Interviewer: What surface of the target does the binder cover? The target is a helix-turn-helix domain-containing protein from Bacillales, and the binder is an antibody Fv.

Target sequence: MEYKMHVKEIDDYTDYPIDVLMGLTGLGKNTIEKLINEGKLTGIDKNGLTTINGKEFLEWSSSVNQTIDVEKTYYSKMKVDE

Starting design: VH: QVQLQESGPGLVAPSQSLSITCTVSGFDLRYIGVNWVRQPPGKGLEWLGMIEFFDFKGYNSALKSRLSISKDNSKSQVFLKMNSLHTDDTARYYCARLPRGIMAYWGQGTTLTVSS VL: DIVLTQSPASLSASVGETVTITCRASGNIKNRLAWYQQKQGKSPQLLVYSASKLADGVPSRFSGSGSGTQYSLKINSLQPEDFGSYYCQHHDFESSTFGGGTKLEIK

A model of the two together, with the target as the first chain:
Amino acid sequence: MEYKMHVKEIDDYTDYPIDVLMGLTGLGKNTIEKLINEGKLTGIDKNGLTTINGKEFLEWSSSVNQTIDVEKTYYSKMKVDE
Amino acid sequence: QVQLQESGPGLVAPSQSLSITCTVSGFDLRYIGVNWVRQPPGKGLEWLGMIEFFDFKGYNSALKSRLSISKDNSKSQVFLKMNSLHTDDTARYYCARLPRGIMAYWGQGTTLTVSS
Amino acid sequence: DIVLTQSPASLSASVGETVTITCRASGNIKNRLAWYQQKQGKSPQLLVYSASKLADGVPSRFSGSGSGTQYSLKINSLQPEDFGSYYCQHHDFESSTFGGGTKLEIK
């Protein structure tokens, strides 16, 4: 399943915790962790949080034309106030 | 549709405190931050401060000792508090949304007059 | 602390002319600079971000340029609706600052 991610809110100087990157892009946690494990994104540990640099993320997202193969069920599970 | 709206007291006496609320819709305060900006009558824009994800905050260094910014993500509200008001604090106060540190979406602003 | 010096402070021009407004930063701001237009009695509106990128819906007669410490906003073929005040803005993650503004009056 292909998903076109939202990148308009990502800047190039912020290190984003995974949870924040999920909320801004619509990507699921498993998808982001898989990208880190495959070496397509670099996870940097900051005070017990895994962060991803916004410049690196934007460069990677551009290389895939903001489109990746993902499972879409994570959208409904990412909303606050279940 | 992104919207921001400020609400405040309008008129406050000197030495008192200001509290202004920014109510937002169309975006999630957990992930996207808000700036506070003011403009005295006939003068330029002055950045006051901001609040971001995980409650990261920044303040204008000249005003930092008098400012406090907070938010309630569940109510979609951001709060500006300023202590020890002077007549020089008379201005229109805006909240604005931060895509990439820029202010693409602004509220209408609320006027504060500081006068005895 | 970054200081933005905007010039000129005021400018008068005729419809159809081309004008340029400048913004000088006290240090390298790495293109983290935006331009805003403010008409009397209205909230500011974003014109340009990242030094040179036009915001959605902004006419192509507006353009931004520059790098390092020196930035410019250019308005080609000035229209009656372009008069007002213009501000540059620098931002970092936890800080921001505005230039002093330029008042553009149409003759």

Designer: It covers an acidic loop running from Lys8 to Thr14, and a largely hydrophobic patch that includes Pro17 on a strand and Val20 and Leu24 on a helix. Heavy-chain CDR-H3 and the light chain meet the loop, while CDR-H1 and CDR-H2 cover the patch.

Binder residues carry H: or L: for heavy or light chain, target residues have no prefix, and numbering is sequential along each chain. The structures are models, so every effect on binding is a prediction, not a measurement.

Interviewer: Each trial builds on the running best and is compared with it. What does H:P99A, in CDR-H3, do to the starting design?

Designer: Computed binding goes down sharply. H:Pro99 only grazes Glu9, yet with alanine the model cannot place the binder reliably. Proline restricts the backbone, so its job may be to shape the loop.

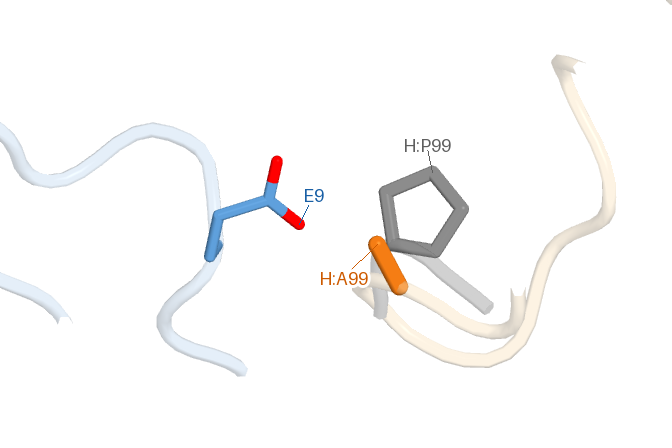
H:P99A overlaid on the earlier pose near Glu9, with the old side chain gray, the new one orange and target residues blue. Only one of the repeated predictions is pictured each time, with dashes for its possible hydrogen bonds; the text follows the consensus of the predictions, so the two can differ.

Interviewer: What about H:R97K together with H:G101P, both in CDR-H3?

Designer: Predicted affinity is higher, and this becomes the running best. Lysine keeps the salt bridge that arginine makes with Glu9. H:Gly101 brushes Tyr13, whereas the proline brushes Lys8 and Ile10. The binder repositions, and framework residue H:Val2 meets Tyr75. This trial alone cannot assign the credit to either mutation.

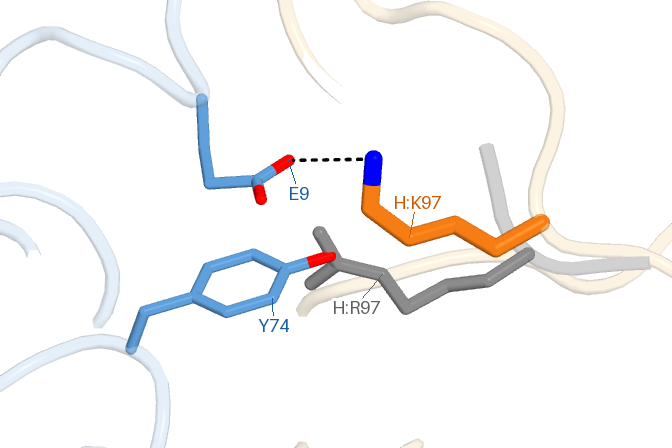
H:R97K near Glu9 and Tyr74, with the old binder overlaid on the new pose.

Interviewer: How does L:F93Y, in CDR-L3, fare?

Designer: It comes out far behind in the prediction. The phenylalanine rests against Tyr13 and Thr14, but tyrosine keeps only Tyr13. The pose moves, parting H:Val2 from Tyr75 and H:Ile102 from Lys8. The added hydroxyl may be hard to accommodate here.

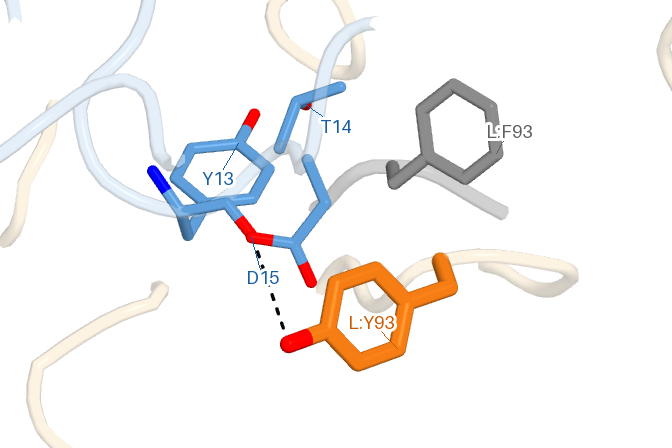
L:F93Y beside Tyr13, Thr14 and Asp15.

Interviewer: And L:F93W at the same position?

Designer: That is predicted to be harmful, though less so. Tryptophan touches both Tyr13 and Thr14, and H:Arg100 gains a hydrogen bond to Tyr13, while H:Val2 leaves Tyr75. The contacts don't clearly explain the drop, but both larger rings trail phenylalanine, which suggests limited room.

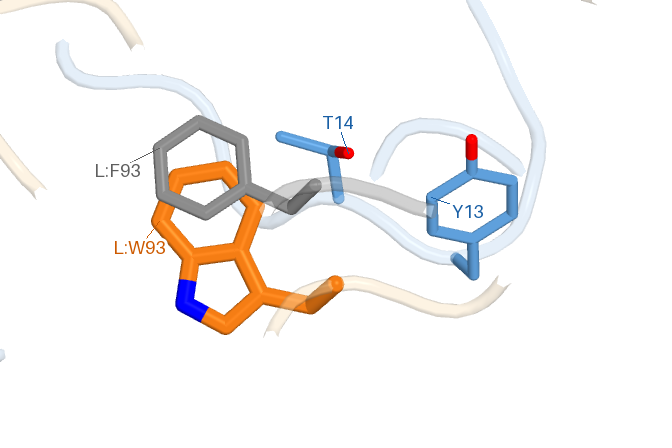
L:F93W beside Tyr13 and Thr14.

Interviewer: What happens with H:D28W in CDR-H1?

Designer: Predicted affinity is lower. The aspartate has no consistent partner at this stage, and tryptophan reaches Val80, while the H:Val2 contact with Tyr75 disappears. A new hydrophobic contact need not pay off, perhaps because much of the large ring stays exposed.

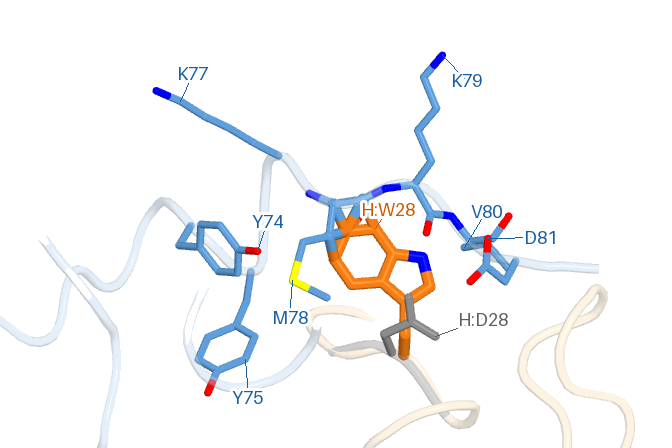
H:D28W near target residues including Tyr75, Met78 and Val80.

Interviewer: What does H:R100F do in CDR-H3?

Designer: Computed binding goes down. The arginine lies against Asp11 and forms a salt bridge with it, whereas phenylalanine turns to Tyr13. The binder shifts, pressing H:Pro101 against Lys8, Glu9 and Ile10 and taking H:Val2 off Tyr75. An uncharged ring seems a poorer match for this acidic loop.

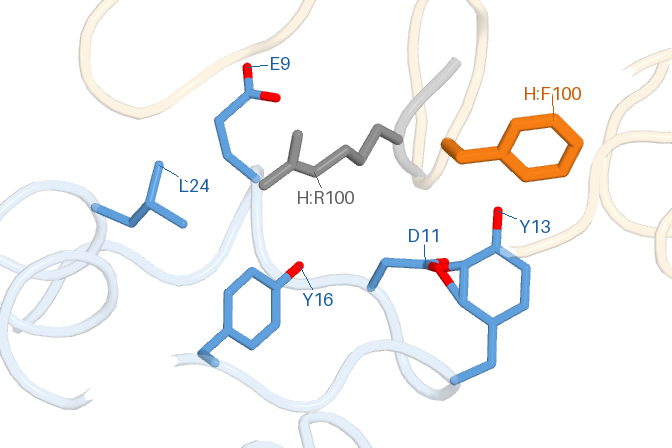
H:R100F near Glu9, Asp11 and Tyr13.

Interviewer: How about L:R32Q in CDR-L1?

Designer: Predicted affinity is much lower. The arginine bridges to Asp12 and lies against Tyr13. Glutamine still touches Tyr13 but, being neutral, cannot form the salt bridge. L:Phe93 also loses Tyr13, H:Ile102 loses Lys8 and H:Val2 loses Tyr75, so the charge pair may steady the wider interface.

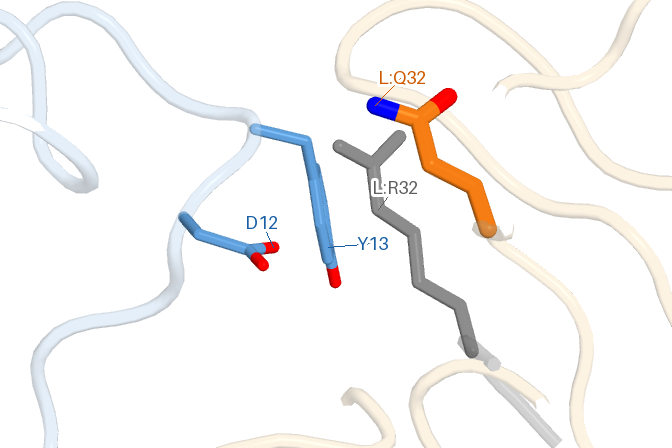
L:R32Q beside Asp12 and Tyr13.

Interviewer: What comes of pairing H:F27L in CDR-H1 with H:F54S in CDR-H2?

Designer: The pair is predicted to be very harmful, and no dependable binding arrangement emerges. H:Phe27 has no regular target contact beforehand, while H:Phe54 covers Pro17, Val20 and Leu49. A small serine would probably leave that patch bare, but leucine could also disturb CDR-H1, and the effects can't be separated.

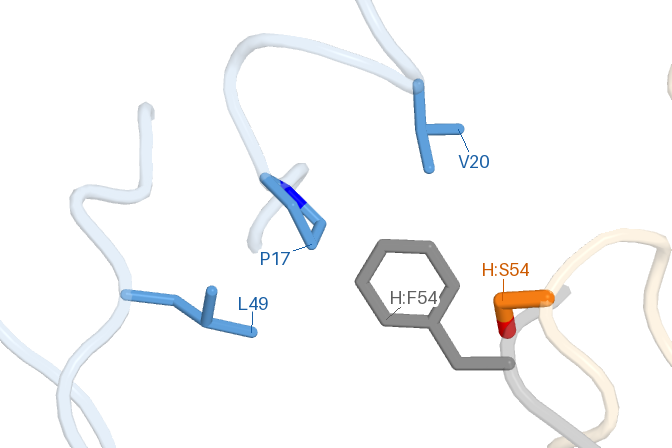
H:F54S overlaid on the earlier pose near Pro17, Val20 and Leu49.

Interviewer: Back in CDR-H3, what about H:R100K?

Designer: It is predicted to be harmless, with no real gain, so arginine stays. Lysine lies along Glu9 and Asp11 without the salt bridge. Taken with the phenylalanine result, this suggests that a flexible, positive side chain matters more than that particular bridge. H:Val2 leaves Tyr75 here too, so that loss is a weak explanation for the earlier drops.

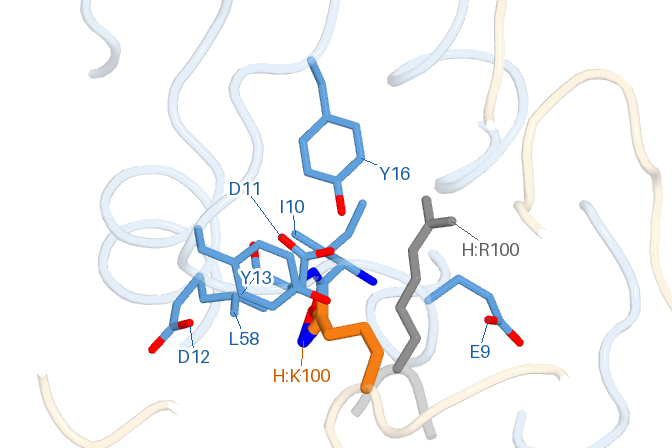
H:R100K near Glu9, Asp11, Asp12 and Tyr13.

Interviewer: And H:P101G, which restores the original glycine?

Designer: Computed binding stays about level, and the running best keeps proline. Light touches on Lys8 and Ile10 give way to light touches on Asp11 and Tyr13, and H:Val2 again leaves Tyr75. Since this variant differs from the start only by H:R97K, the lysine probably accounts for the earlier gain. Its shorter reach may suit Glu9 better.

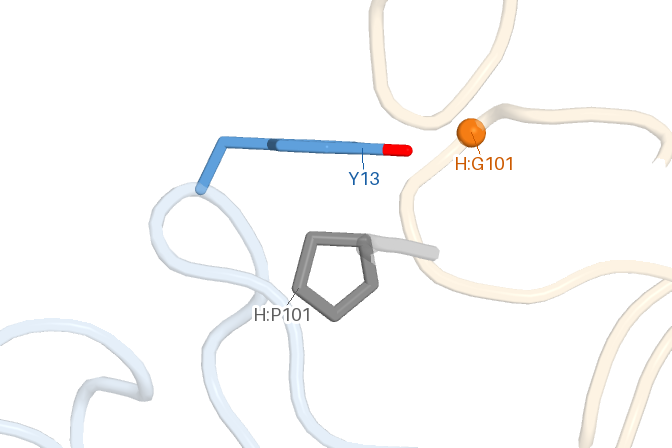
H:P101G near Tyr13, with the old binder overlaid on the new pose.

Interviewer: How does H:M103F, also in CDR-H3, turn out?

Designer: It comes out ahead in the prediction and becomes the running best. Methionine has no lasting target contact, while phenylalanine sits against Lys8, whose long carbon chain can pack with a ring. H:Arg100 also settles against Tyr13 and hydrogen-bonds to it, so the ring may help position the loop as well.

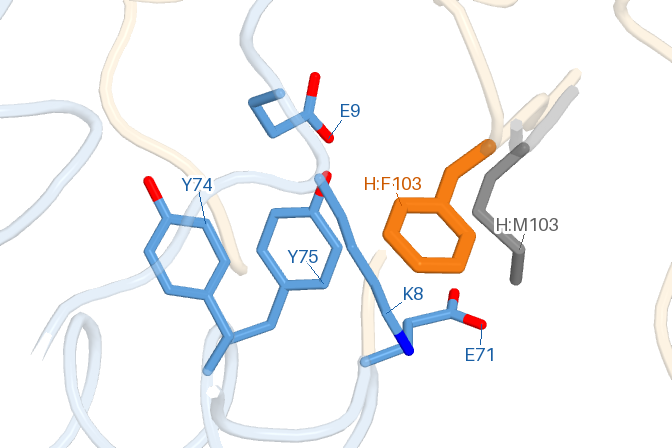
H:M103F near Lys8, Glu9, Tyr74 and Tyr75.

Interviewer: What does H:P99F do in that same loop?

Designer: Computed binding goes down steeply. The proline has no stable target contact here, and phenylalanine merely skims Asp11. The pose changes, and H:Arg100 gives up its packing with Tyr13 and its hydrogen bonds to Tyr13 and Thr14, bonding to the Glu9 backbone instead. With both a small and a large replacement faring badly, a structural role for proline looks likely.

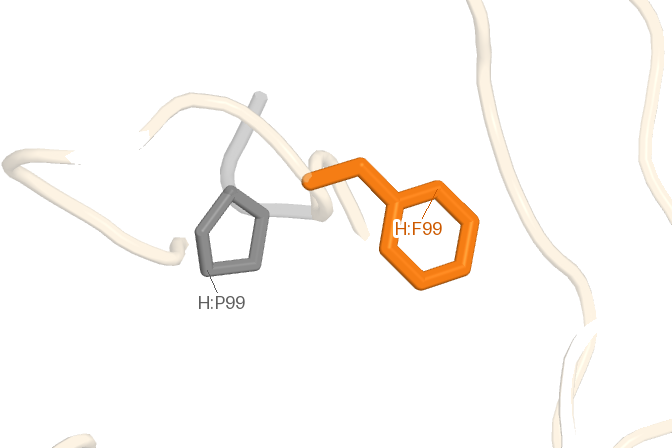
H:P99F, with no target residue close enough to be drawn.

Interviewer: What about H:F53Y in CDR-H2 along with L:F93L in CDR-L3?

Designer: Together they come out behind in the prediction. H:Phe53 spans Thr14, Tyr16, Pro17 and Val20, but tyrosine retains only Pro17 and Val20. The leucine preserves contact with Tyr13 and Thr14, while H:Arg100 lets go of Tyr13. The hydroxyl may fit poorly, though neither mutation is tested alone.

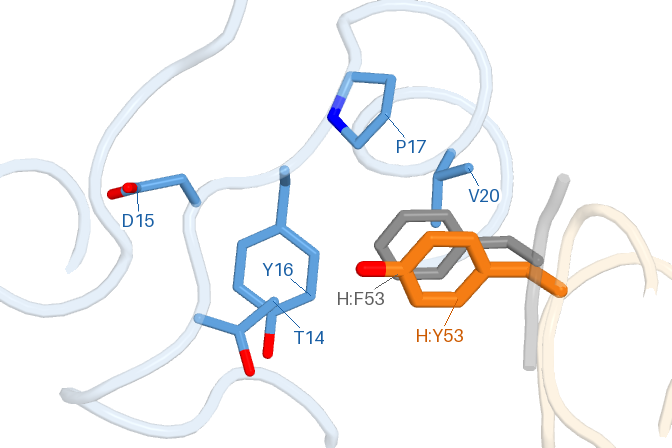
H:F53Y near Thr14, Tyr16, Pro17 and Val20.

Interviewer: How does H:G33K in CDR-H1 fare?

Designer: Predicted affinity is far lower. The glycine makes no persistent target contact, and with lysine the model finds no convincing placement for the binder. Despite the acidic loop nearby, there may be no room for a long side chain, or the backbone may need glycine.

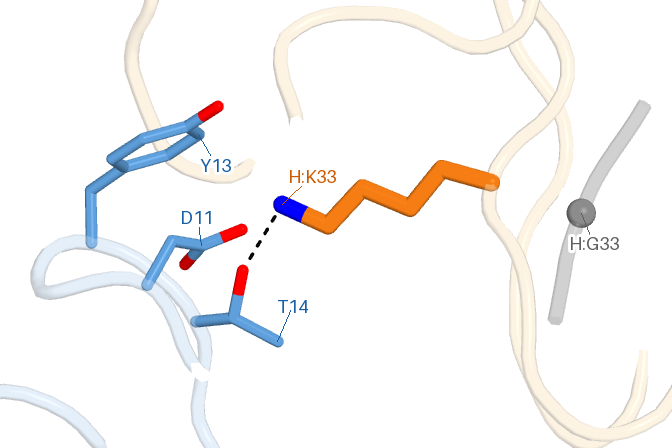
H:G33K near Asp11, Tyr13 and Thr14.

Interviewer: And H:Y31F in CDR-H1 combined with L:R32D in CDR-L1?

Designer: That is predicted to be strongly harmful. Phenylalanine keeps the tyrosine's contacts with Val20, Gly23 and Leu24. The aspartate, however, loses the Asp12 salt bridge and hardly reaches Tyr13. As the binder shifts, H:Arg100 loses its Asp11 salt bridge and its hold on Tyr13, though it touches Asp11 and bonds to the Ile10 backbone. Repulsion from Asp12 is a plausible cause, consistent with the glutamine result, but a contribution from H:Y31F can't be excluded.

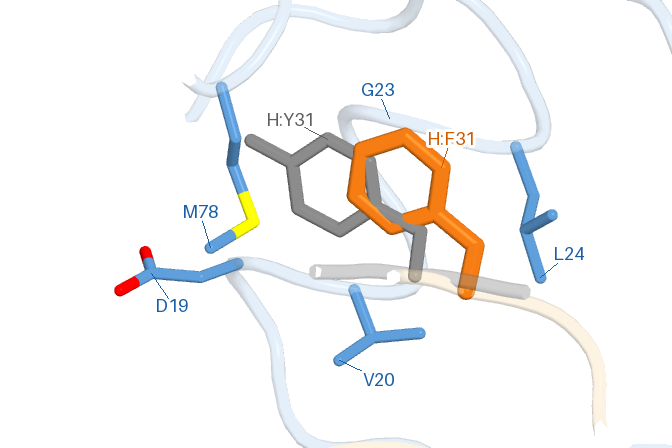
H:Y31F near Val20, Gly23, Leu24 and Met78.

Interviewer: What happens with H:F54H in CDR-H2?

Designer: Computed binding goes up, making this the running best. Histidine keeps the contacts with Pro17 and Val20, gives up Leu49 and adds a hydrogen bond to Asp19. A polar ring seems well suited to a spot where the hydrophobic patch borders an acidic residue.

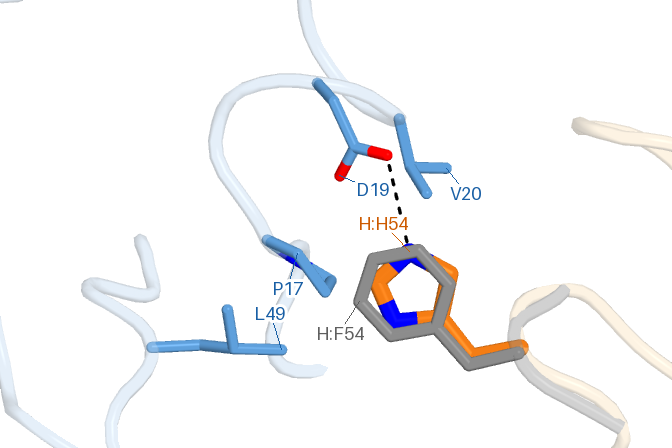
H:F54H near Pro17, Asp19, Val20 and Leu49.

Interviewer: What about L:R32K in CDR-L1?

Designer: Predicted affinity is essentially unchanged, and arginine is retained. Lysine preserves both the Asp12 salt bridge and the Tyr13 contact, although H:Ile32 loses touch with Tyr75. Set beside glutamine and aspartate, this points to positive charge as the key property.

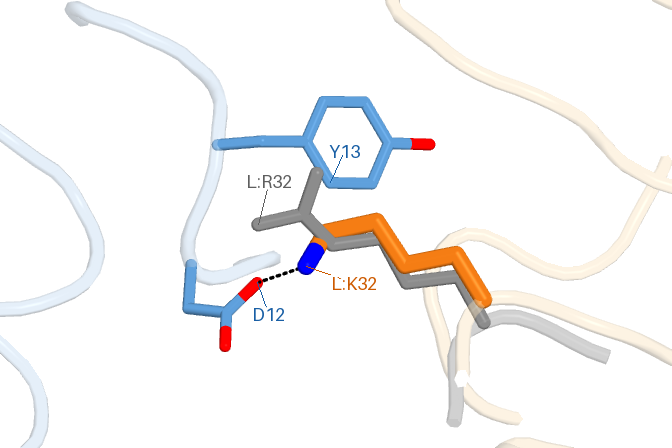
L:R32K beside Asp12 and Tyr13.

Interviewer: And H:F27M in CDR-H1?

Designer: It comes out behind in the prediction. In the running best, H:Phe27 now leans on Tyr75, and methionine doesn't maintain that contact. H:His54 also trades Val20 for Leu49. A rigid ring may support both the Tyr75 contact and CDR-H1 better than a flexible chain does.

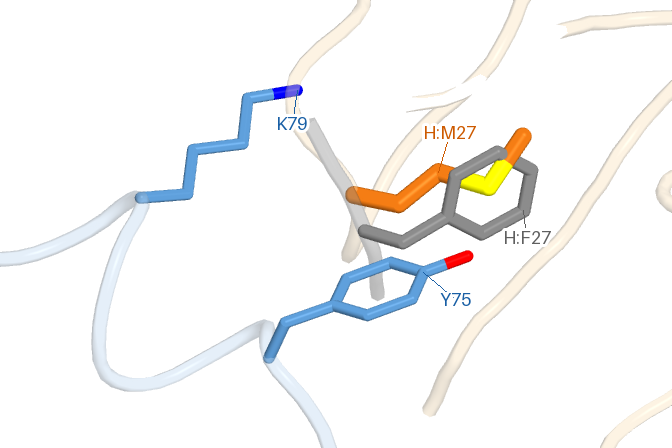
H:F27M near Tyr75 and Lys79.

Interviewer: Which design is best overall?

Designer: The one carrying H:F54H, H:R97K, H:G101P and H:M103F, with the light chain unchanged. Its predicted affinity is much higher than that of the starting design, and the interface is modeled with confidence.

Final design: VH: QVQLQESGPGLVAPSQSLSITCTVSGFDLRYIGVNWVRQPPGKGLEWLGMIEFHDFKGYNSALKSRLSISKDNSKSQVFLKMNSLHTDDTARYYCAKLPRPIFAYWGQGTTLTVSS VL: DIVLTQSPASLSASVGETVTITCRASGNIKNRLAWYQQKQGKSPQLLVYSASKLADGVPSRFSGSGSGTQYSLKINSLQPEDFGSYYCQHHDFESSTFGGGTKLEIK

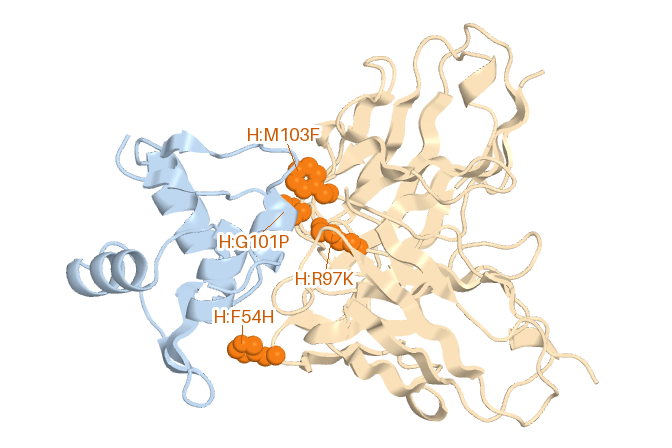
The whole final complex, with the target pale blue, the binder pale orange and side chains that differ from the start as orange spheres.

Interviewer: So what does this target want from a binder?

Designer: The predictions favor positive side chains facing the acidic loop: H:Lys97 at Glu9, arginine or lysine at H:100 near Asp11, and either of those at L:32 against Asp12. Tyr13 is surrounded by H:Arg100, L:Arg32, L:His91 and L:Phe93, while H:Ile102 and H:Phe103 rest against Lys8.

On the hydrophobic patch, they favor the rings of H:Tyr31 and H:Phe53, with H:Ile32 against Leu24 and the polar ring of H:His54 reaching Asp19. H:Phe27 extends the interface to Tyr75.

They disfavor removing the positive charge at L:32 or H:100, enlarging the ring at L:93, and placing tryptophan at H:28 or methionine at H:27. They also favor keeping H:Pro99 and H:Gly33, which hardly touch the target but probably let the loops take the shape it needs.